Designing a minibinder for carbon monoxide dehydrogenase

The starting design is a three-helix minibinder that lays its third helix across strands, loops and a helix of its target, with the other two helices adding contacts alongside. The target is carbon monoxide dehydrogenase from Ktedonobacterales, possibly just one domain of it. Every structure and binding outcome here is computed rather than measured.

Target sequence: MEIKGSQKFKAPQLQVFQALLNPAILKESVPGCSSAEYAEVPWATGRHIKLVISLNIPGFPSGAYTVFVKPEEVVEPTHLVLASTPSSALGSINARCAVDLSHDGEQTIINYVTDAQLEGKLASTPEFIIKGAVKSVLDHFFKNLEKHI

Starting design: NNVSKEEALRELFEDQGDAVGDAYSEQKGVDGFKDLKRILREAINSLKELLEEEIEEGEENSAILLIIIFLLQSAKLFFKYLIEREEEEENQ

Co-folded model of the target and the binder:
Amino acid sequence: MEIKGSQKFKAPQLQVFQALLNPAILKESVPGCSSAEYAEVPWATGRHIKLVISLNIPGFPSGAYTVFVKPEEVVEPTHLVLASTPSSALGSINARCAVDLSHDGEQTIINYVTDAQLEGKLASTPEFIIKGAVKSVLDHFFKNLEKHI
Amino acid sequence: NNVSKEEALRELFEDQGDAVGDAYSEQKGVDGFKDLKRILREAINSLKELLEEEIEEGEENSAILLIIIFLLQSAKLFFKYLIEREEEEENQ
């Protein structure tokens, strides 16, 4: 399934691009993020961004949830992909967010296209529920990003 | 930045009214709401089962568990929105 969006920034294109790869800015931009840092993982080559998401929602396990995101296809300052492939016995998700940057002379423009492929028991979830959740996270991320650059 | 985690999650899903409208069946009106309500109730129940399974069988505080929580919150907010919309129509 595919989720698209756009966000405008007053900041210069290079600054916006670098912010997408800056853990300090990502920590402030990702909803619920309490920690962001580059890390190596044993299952893949290249650096990943390790995000720790802290939740305290009534009725749900509270705690710190670890998410790894890998920058791919990096072409500074115009293009990158942010990819994540978490899995468990219940299933897996292959998420890839392609980010394209341009400048219209006044503002930097991000256009993004996220592709998410779900497998296993999670894949039975109605698509509109998945799209709604992903769109909300992405919209808040890019809006928060704009505030911090 | 001063928004609680619960408030932040609620705000993340505020815009799902448009997604609910887009997921509307080919029929509109009461039958459309009943079908969508049933779909959401079944999804919420299924996600609750998956939540319990991941807690018992999965790695503690895993990314998959986080995703199930977000999907469940999304489904619950859609359901709440649908109920409120239905009540508004009955009161007109």

Binder helix 1 touches target G32, F128, S136 and H140. Helix 2 runs over target P126, F128 and L90, and its E53 forms a salt bridge with target K121. Helix 3 presents mostly hydrophobic side chains to target L55, F60, Y65, I93, L122 and I129. Each variant is compared with the parent, the best design up to that point. Replacements are always in the binder.

1. Q: What happens with E11N, I64V and F70M? E11 grazes target H140. In helix 3, I64 rests on target P86, S87, S88 and L122, and F70 on target L55 and V137.

A: Predicted affinity holds about level, and the parent stays. N11 has no stable contact, the shorter V64 no longer reaches target L122, and M70 only brushes target A133 and V137. The contacts do not explain why this thinner packing costs so little.

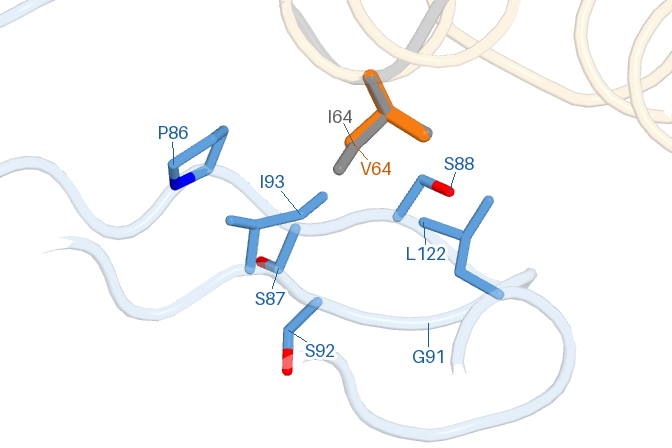
I64V near target P86, S87, S88 and L122, with the old side chain gray, the new one orange and target residues blue. Dashes in these pictures mark polar contacts in a single prediction; the discussion ignores those that don't recur across predictions.

2. Q: How do E6N and A8Q fare? Both positions lie in helix 1, and neither E6 nor A8 has a steady contact with the target.

A: Predicted affinity rises, and this variant becomes the parent. N6 remains free, but Q8 hydrogen-bonds to the backbone of target E28 and lies against target P31. Binder N61 gains a backbone hydrogen bond with target T66, while binder S74 loses its bond to target I129. Glutamine's reach and amide group plausibly help, though neither replacement is tested alone.

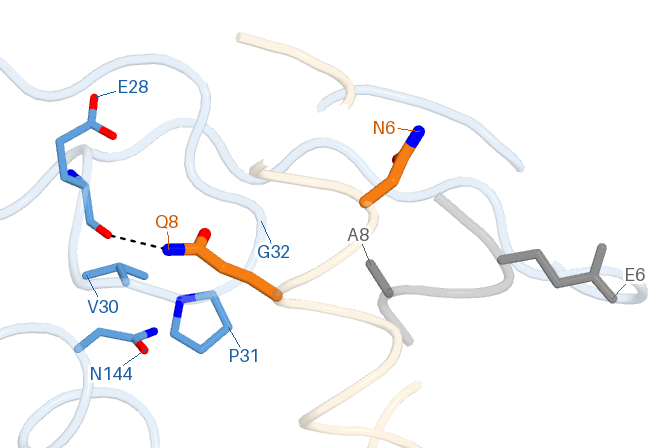
A8Q and E6N, with the old binder laid onto the new pose, near target E28, P31 and G32.

3. Q: What follows from A19L, E54K and Q73L? A19 in helix 1 sits against target G132 and S136. E54 in helix 2 hydrogen-bonds to target S88 and touches target L90, while Q73 in helix 3 meets target F60.

A: Predicted affinity falls, so the parent is kept. L19 has no lasting contact, L73 still meets target F60, and K54 keeps target L90 but loses the hydrogen bond. Binder L50 and E53 also leave target L90, and binder L51 leaves target F60. A loosened helix 2 may be responsible, or leucine may be too bulky at position 19.

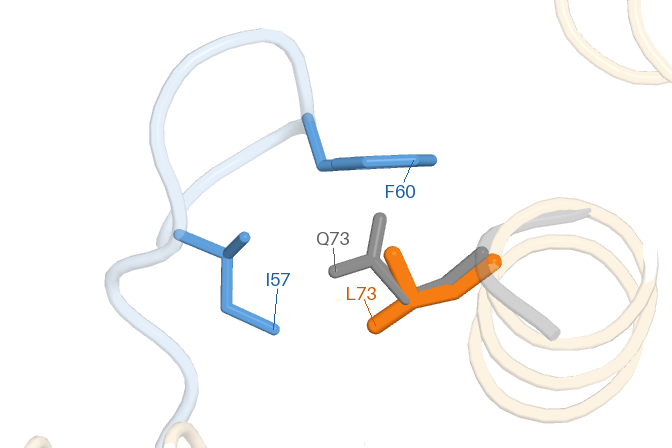
Q73L beside target I57 and F60.

4. Q: What about K5P and Q16M in helix 1? In the parent, K5 hydrogen-bonds to the backbone of target K27 and C33 and forms a salt bridge with target E28. Q16 just reaches target S136.

A: The pair brings a rise in predicted affinity and is carried forward. P5 lies against target G32, C33 and S34, M16 settles on target A133, and binder Q8 adds a hydrogen bond to the backbone of target G32. Binder N61 loses its bond to target T66, and binder F70 leaves target L55. Proline is often tolerated at the start of a helix, and methionine suits a nonpolar spot. Together they apparently outweigh the lost polar contacts.

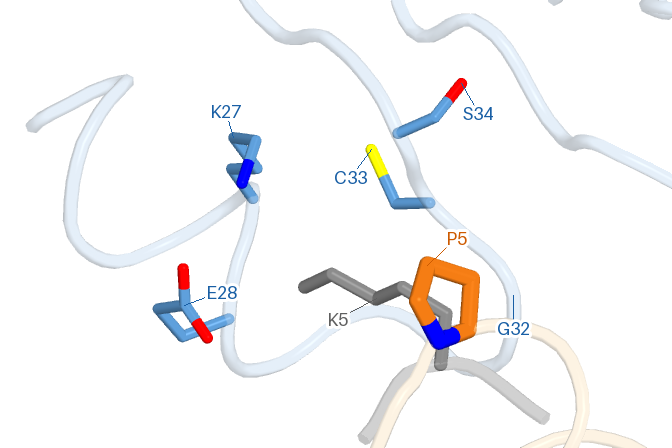
K5P near target K27, E28, G32, C33 and S34.

5. Q: Where do L9I, N61G and S74A lead? L9 in helix 1 contacts target P31, G32 and L55. N61, in the loop before helix 3, leans on target A64 and Y65, and S74 in helix 3 skims target A133.

A: Predicted affinity rises, making this the new parent. I9 keeps leucine's partners and adds target I57, G61 forms a backbone hydrogen bond with target T66, and A74 lightly touches target I129 and A133. Binder M16 gains target S136 and binder F70 regains target L55, though binder P5 leaves target C33. Isoleucine's shape, glycine's freedom to approach the strand and alanine's preference for helices could each contribute.

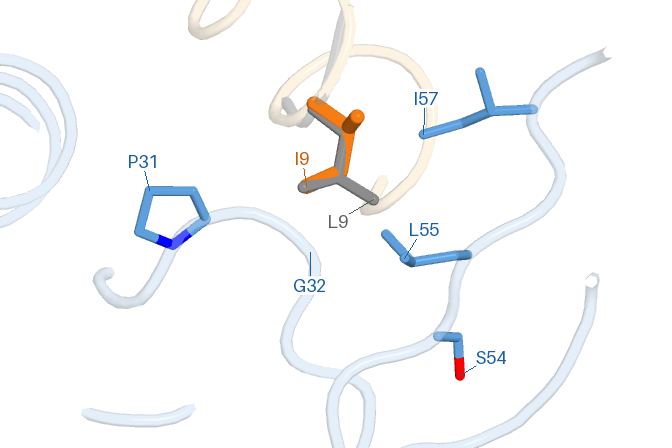
L9I among target P31, G32, L55 and I57.

6. Q: What do A19S, S46F and L72Y do? A19 touches target G132, S46 in helix 2 grazes target S124, and L72 in helix 3 rests on target F60.

A: Predicted affinity is essentially unchanged, and the parent remains. S19 adds target S136, F46 sits more fully on target S124, and Y72 keeps target F60. Binder P5 and L47 gain contacts too, but binder I64 and I68 lose target L122, so gains and losses may cancel.

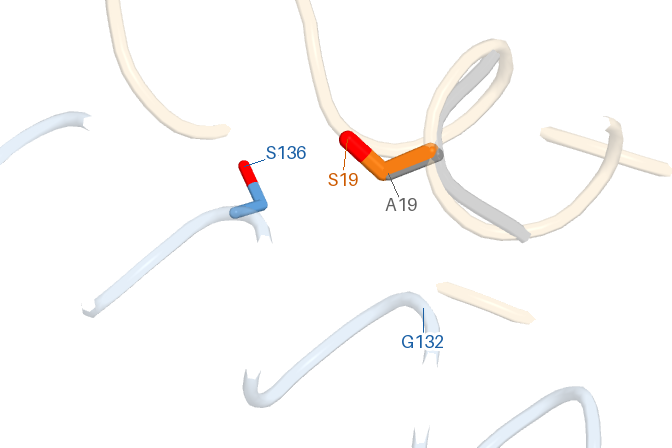
A19S beside target G132 and S136.

7. Q: What comes of M16N and E54N? M16 lies on target A133 and S136, while E54 hydrogen-bonds to target S88 and contacts target L90.

A: Predicted affinity falls sharply, and the variant is dropped. N16 only skims its former partners, and N54 touches target A89 and L90 without the hydrogen bond. Binder Q8 loses its bond to target E28, and binder I64 and I68 lose target L122. Asparagine is probably too short and polar to stand in for methionine. The bond to target S88 may also matter, since it disappears in variant 3 as well.

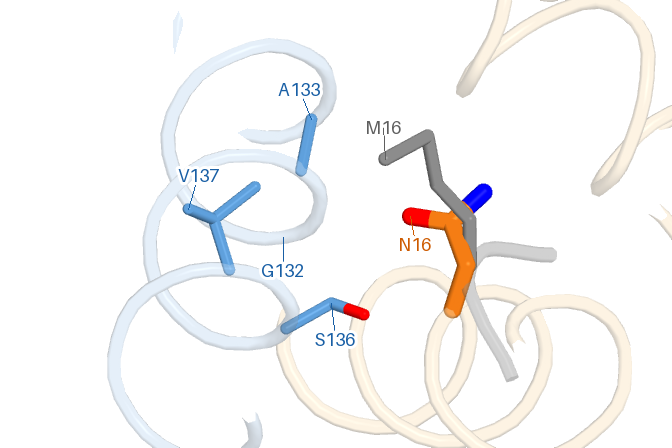
M16N near target G132, A133, S136 and V137.

8. Q: How does S46F behave alongside L82V? S46 is barely in reach of target S124, and L82 in helix 3 has no regular target contact.

A: There is no clear change in predicted affinity, so the parent stands. F46 covers target S124 and V82 stays clear of the target. As in variant 6, binder L47 gains target T125 while binder I64 and I68 lose target L122. An aromatic ring against a small polar serine seems to offer little net benefit.

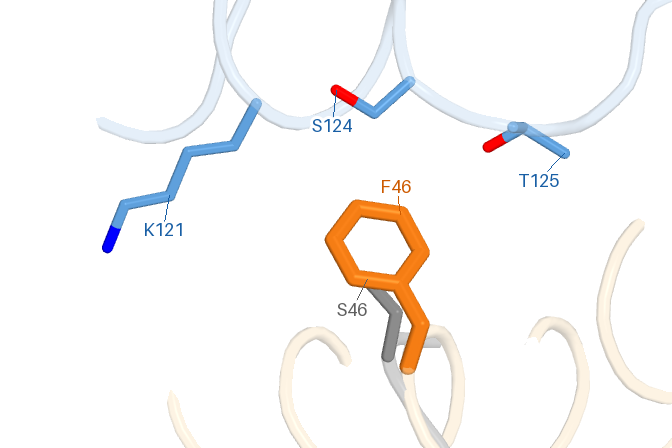
S46F near target K121, S124 and T125.

9. Q: What is the effect of F13W and V20L in helix 1? F13 contacts target I57, and V20 nestles against target F128, I129 and G132.

A: This combination makes predicted affinity fall and is set aside. W13 only brushes target I57, and L20 keeps target I129 and G132 but loses F128. Binder I39 also leaves target F128, and binder I64 and I68 leave target L122. Both side chains are larger yet make less contact, suggesting little spare room.

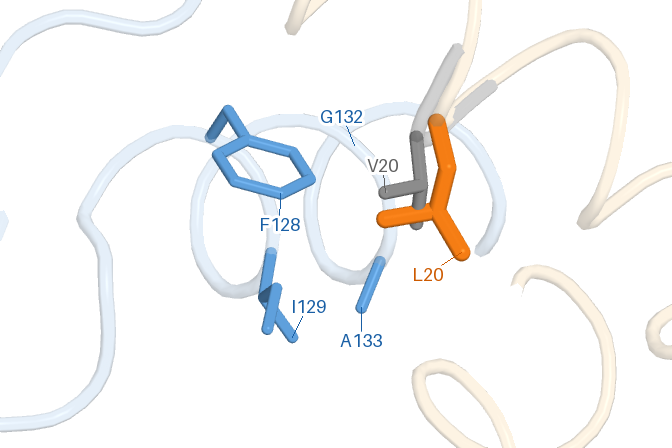
V20L against target F128, I129, G132 and A133.

10. Q: What happens with N6S and I68L? N6 lightly touches target S54 and N56, while I68 in helix 3 rests on target L122.

A: Predicted affinity stays about the same, as does the parent. S6 has no persistent contact, and L68 still meets target L122. Binder L47 gains target T125 as binder L50 loses target L122. Position 68 appears to accept either of these similarly sized hydrophobic residues.

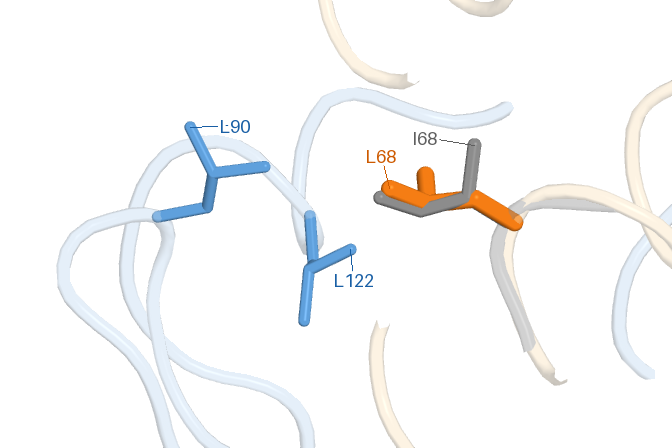
I68L beside target L90 and L122.

11. Q: How do V20L, Q27A and F78L fare together? V20 touches target F128, I129 and G132. Q27, in the loop after helix 1, and F78 in helix 3 both contact target F128.

A: Predicted affinity falls, and none is kept. L20 again misses target F128, A27 loses contact, and L78 retains the ring. Binder A19, A23 and A75 lose target G132, K131 and I129, respectively. The packing around this target helix probably loosens, with V20L a suspect because it also appears in variant 9.

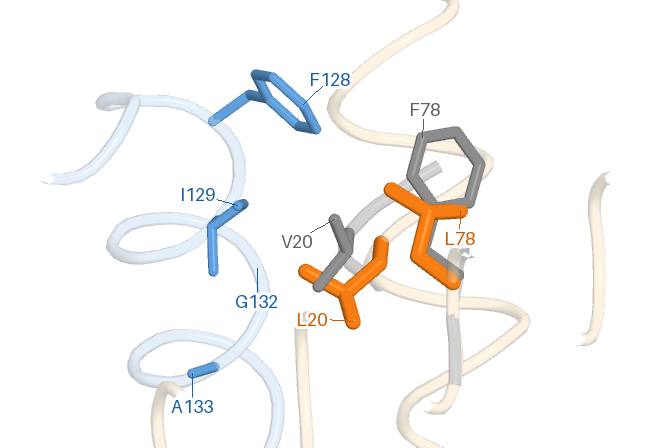
V20L and F78L around target F128, I129, G132 and A133.

12. Q: What follows from L12Y and Q73L? L12 in helix 1 lies against target S136, V137 and H140, and Q73 against target F60.

A: A steep fall in predicted affinity leaves the parent in place. Y12 touches target P31, V137 and H140, and its backbone hydrogen-bonds to target S136. L73 keeps target F60. Despite added contacts at binder A19 and A74, binder I9 loses target P31 and binder Q8 loses its bond to target E28. Tyrosine may crowd out these neighbours, although Q73L, shared with variant 3, could also be costly.

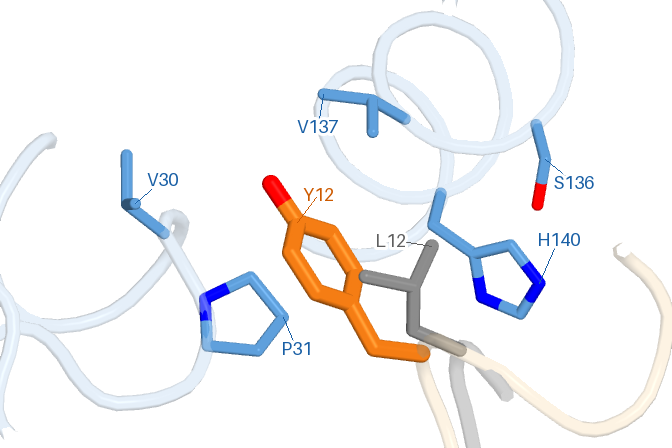
L12Y among target P31, S136, V137 and H140.

13. Q: What do L65F and A75L do in helix 3? L65 rests on target Y65, and A75 on target I129.

A: Predicted affinity falls, so the parent is retained. Both new residues keep the same partners, and binder A19, L47 and A63 gain contacts. However, binder I39 and L40 lose target F128, and binder A43 loses target P126. The extra bulk at position 75 may wedge helix 2 away from the target.

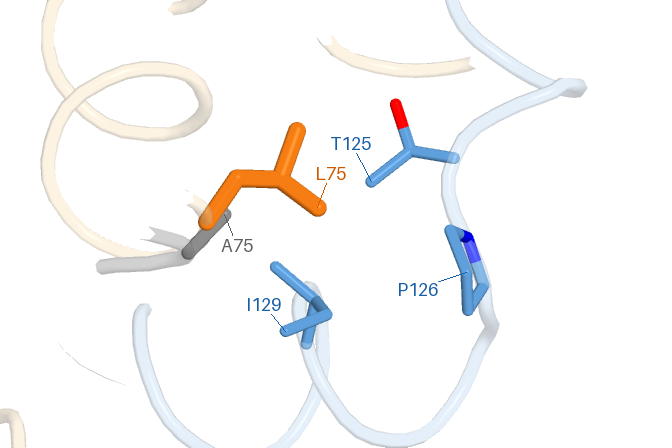
A75L near target T125, P126 and I129.

14. Q: Where do I9V, V20S and S62D lead? I9 contacts target P31, G32, L55 and I57, and V20 contacts target F128, I129 and G132. Loop residue S62 grazes target Y65 and T66.

A: Predicted affinity falls a long way, and the variant is discarded. V9 loses target P31 and G32, S20 only skims the target helix, and D62 grazes the same partners as before. Binder L12 picks up target P31, but binder Q8 loses its bond to target E28. Shrinking these hydrophobic side chains likely leaves both sites underfilled.

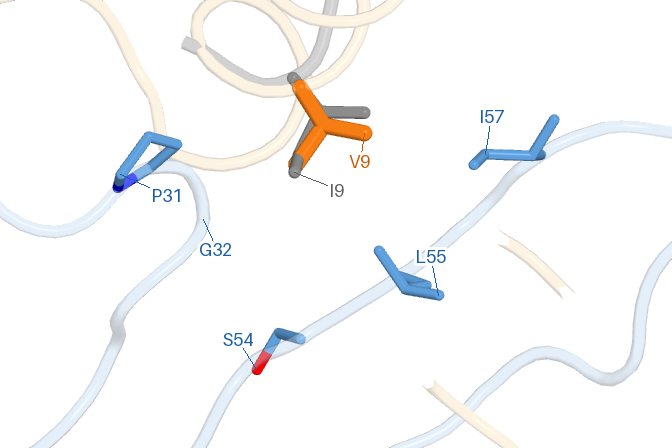
I9V near target P31, G32, L55 and I57.

15. Q: What about L36F and I67L? L36 in helix 2 touches target F128, and I67 in helix 3 touches target I93.

A: The result is a fall in predicted affinity, and the parent stays. Both residues keep their partners, but binder I39 loses target F128. The larger F36 may disturb the packing around that ring, though the contacts give little to go on.

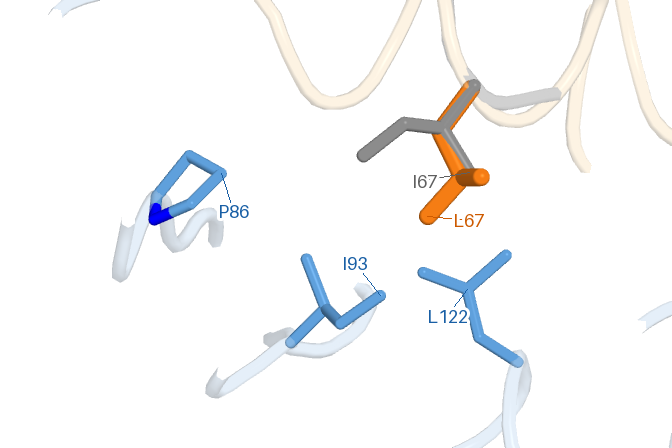
I67L beside target P86, I93 and L122.

The best design overall is variant 5, which carries K5P, E6N, A8Q, L9I, Q16M, N61G and S74A. Its predicted affinity is far above that of the start, and its interface is modelled with confidence.

Final design: NNVSPNEQIRELFEDMGDAVGDAYSEQKGVDGFKDLKRILREAINSLKELLEEEIEEGEEGSAILLIIIFLLQAAKLFFKYLIEREEEEENQ

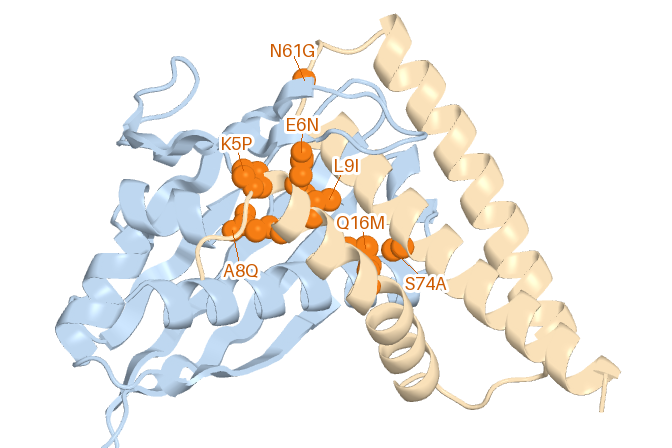
The whole final complex, with the target pale blue, the binder pale orange and side chains that differ from the start as orange spheres.

The predictions favor a closely fitted hydrophobic interface with well-placed hydrogen bonds, although these preferences are inferred from replacements made in groups. In binder helix 1, they favor P5 and Q8 at the target loop around G32, I9 reaching from that loop to target L55 and I57, and L12 and M16 along the target helix. Binder V20, L36, I39, L40 and F78 enclose target F128, while small residues at binder positions 19 and 75 allow close approach. Hydrophobic binder residues 64 to 72 cover the target's strands, F60 and L122. Polar support comes from binder E54 to target S88, binder E53 to target K121, and the backbone of binder G61 to target T66.

The predictions argue against extra bulk at binder positions 12, 13, 19, 20, 36 and 75, against smaller or polar substitutes at 9, 16 and 20, and against giving up E54 or Q73. Binder positions 6, 11, 46 and 82 appear more forgiving.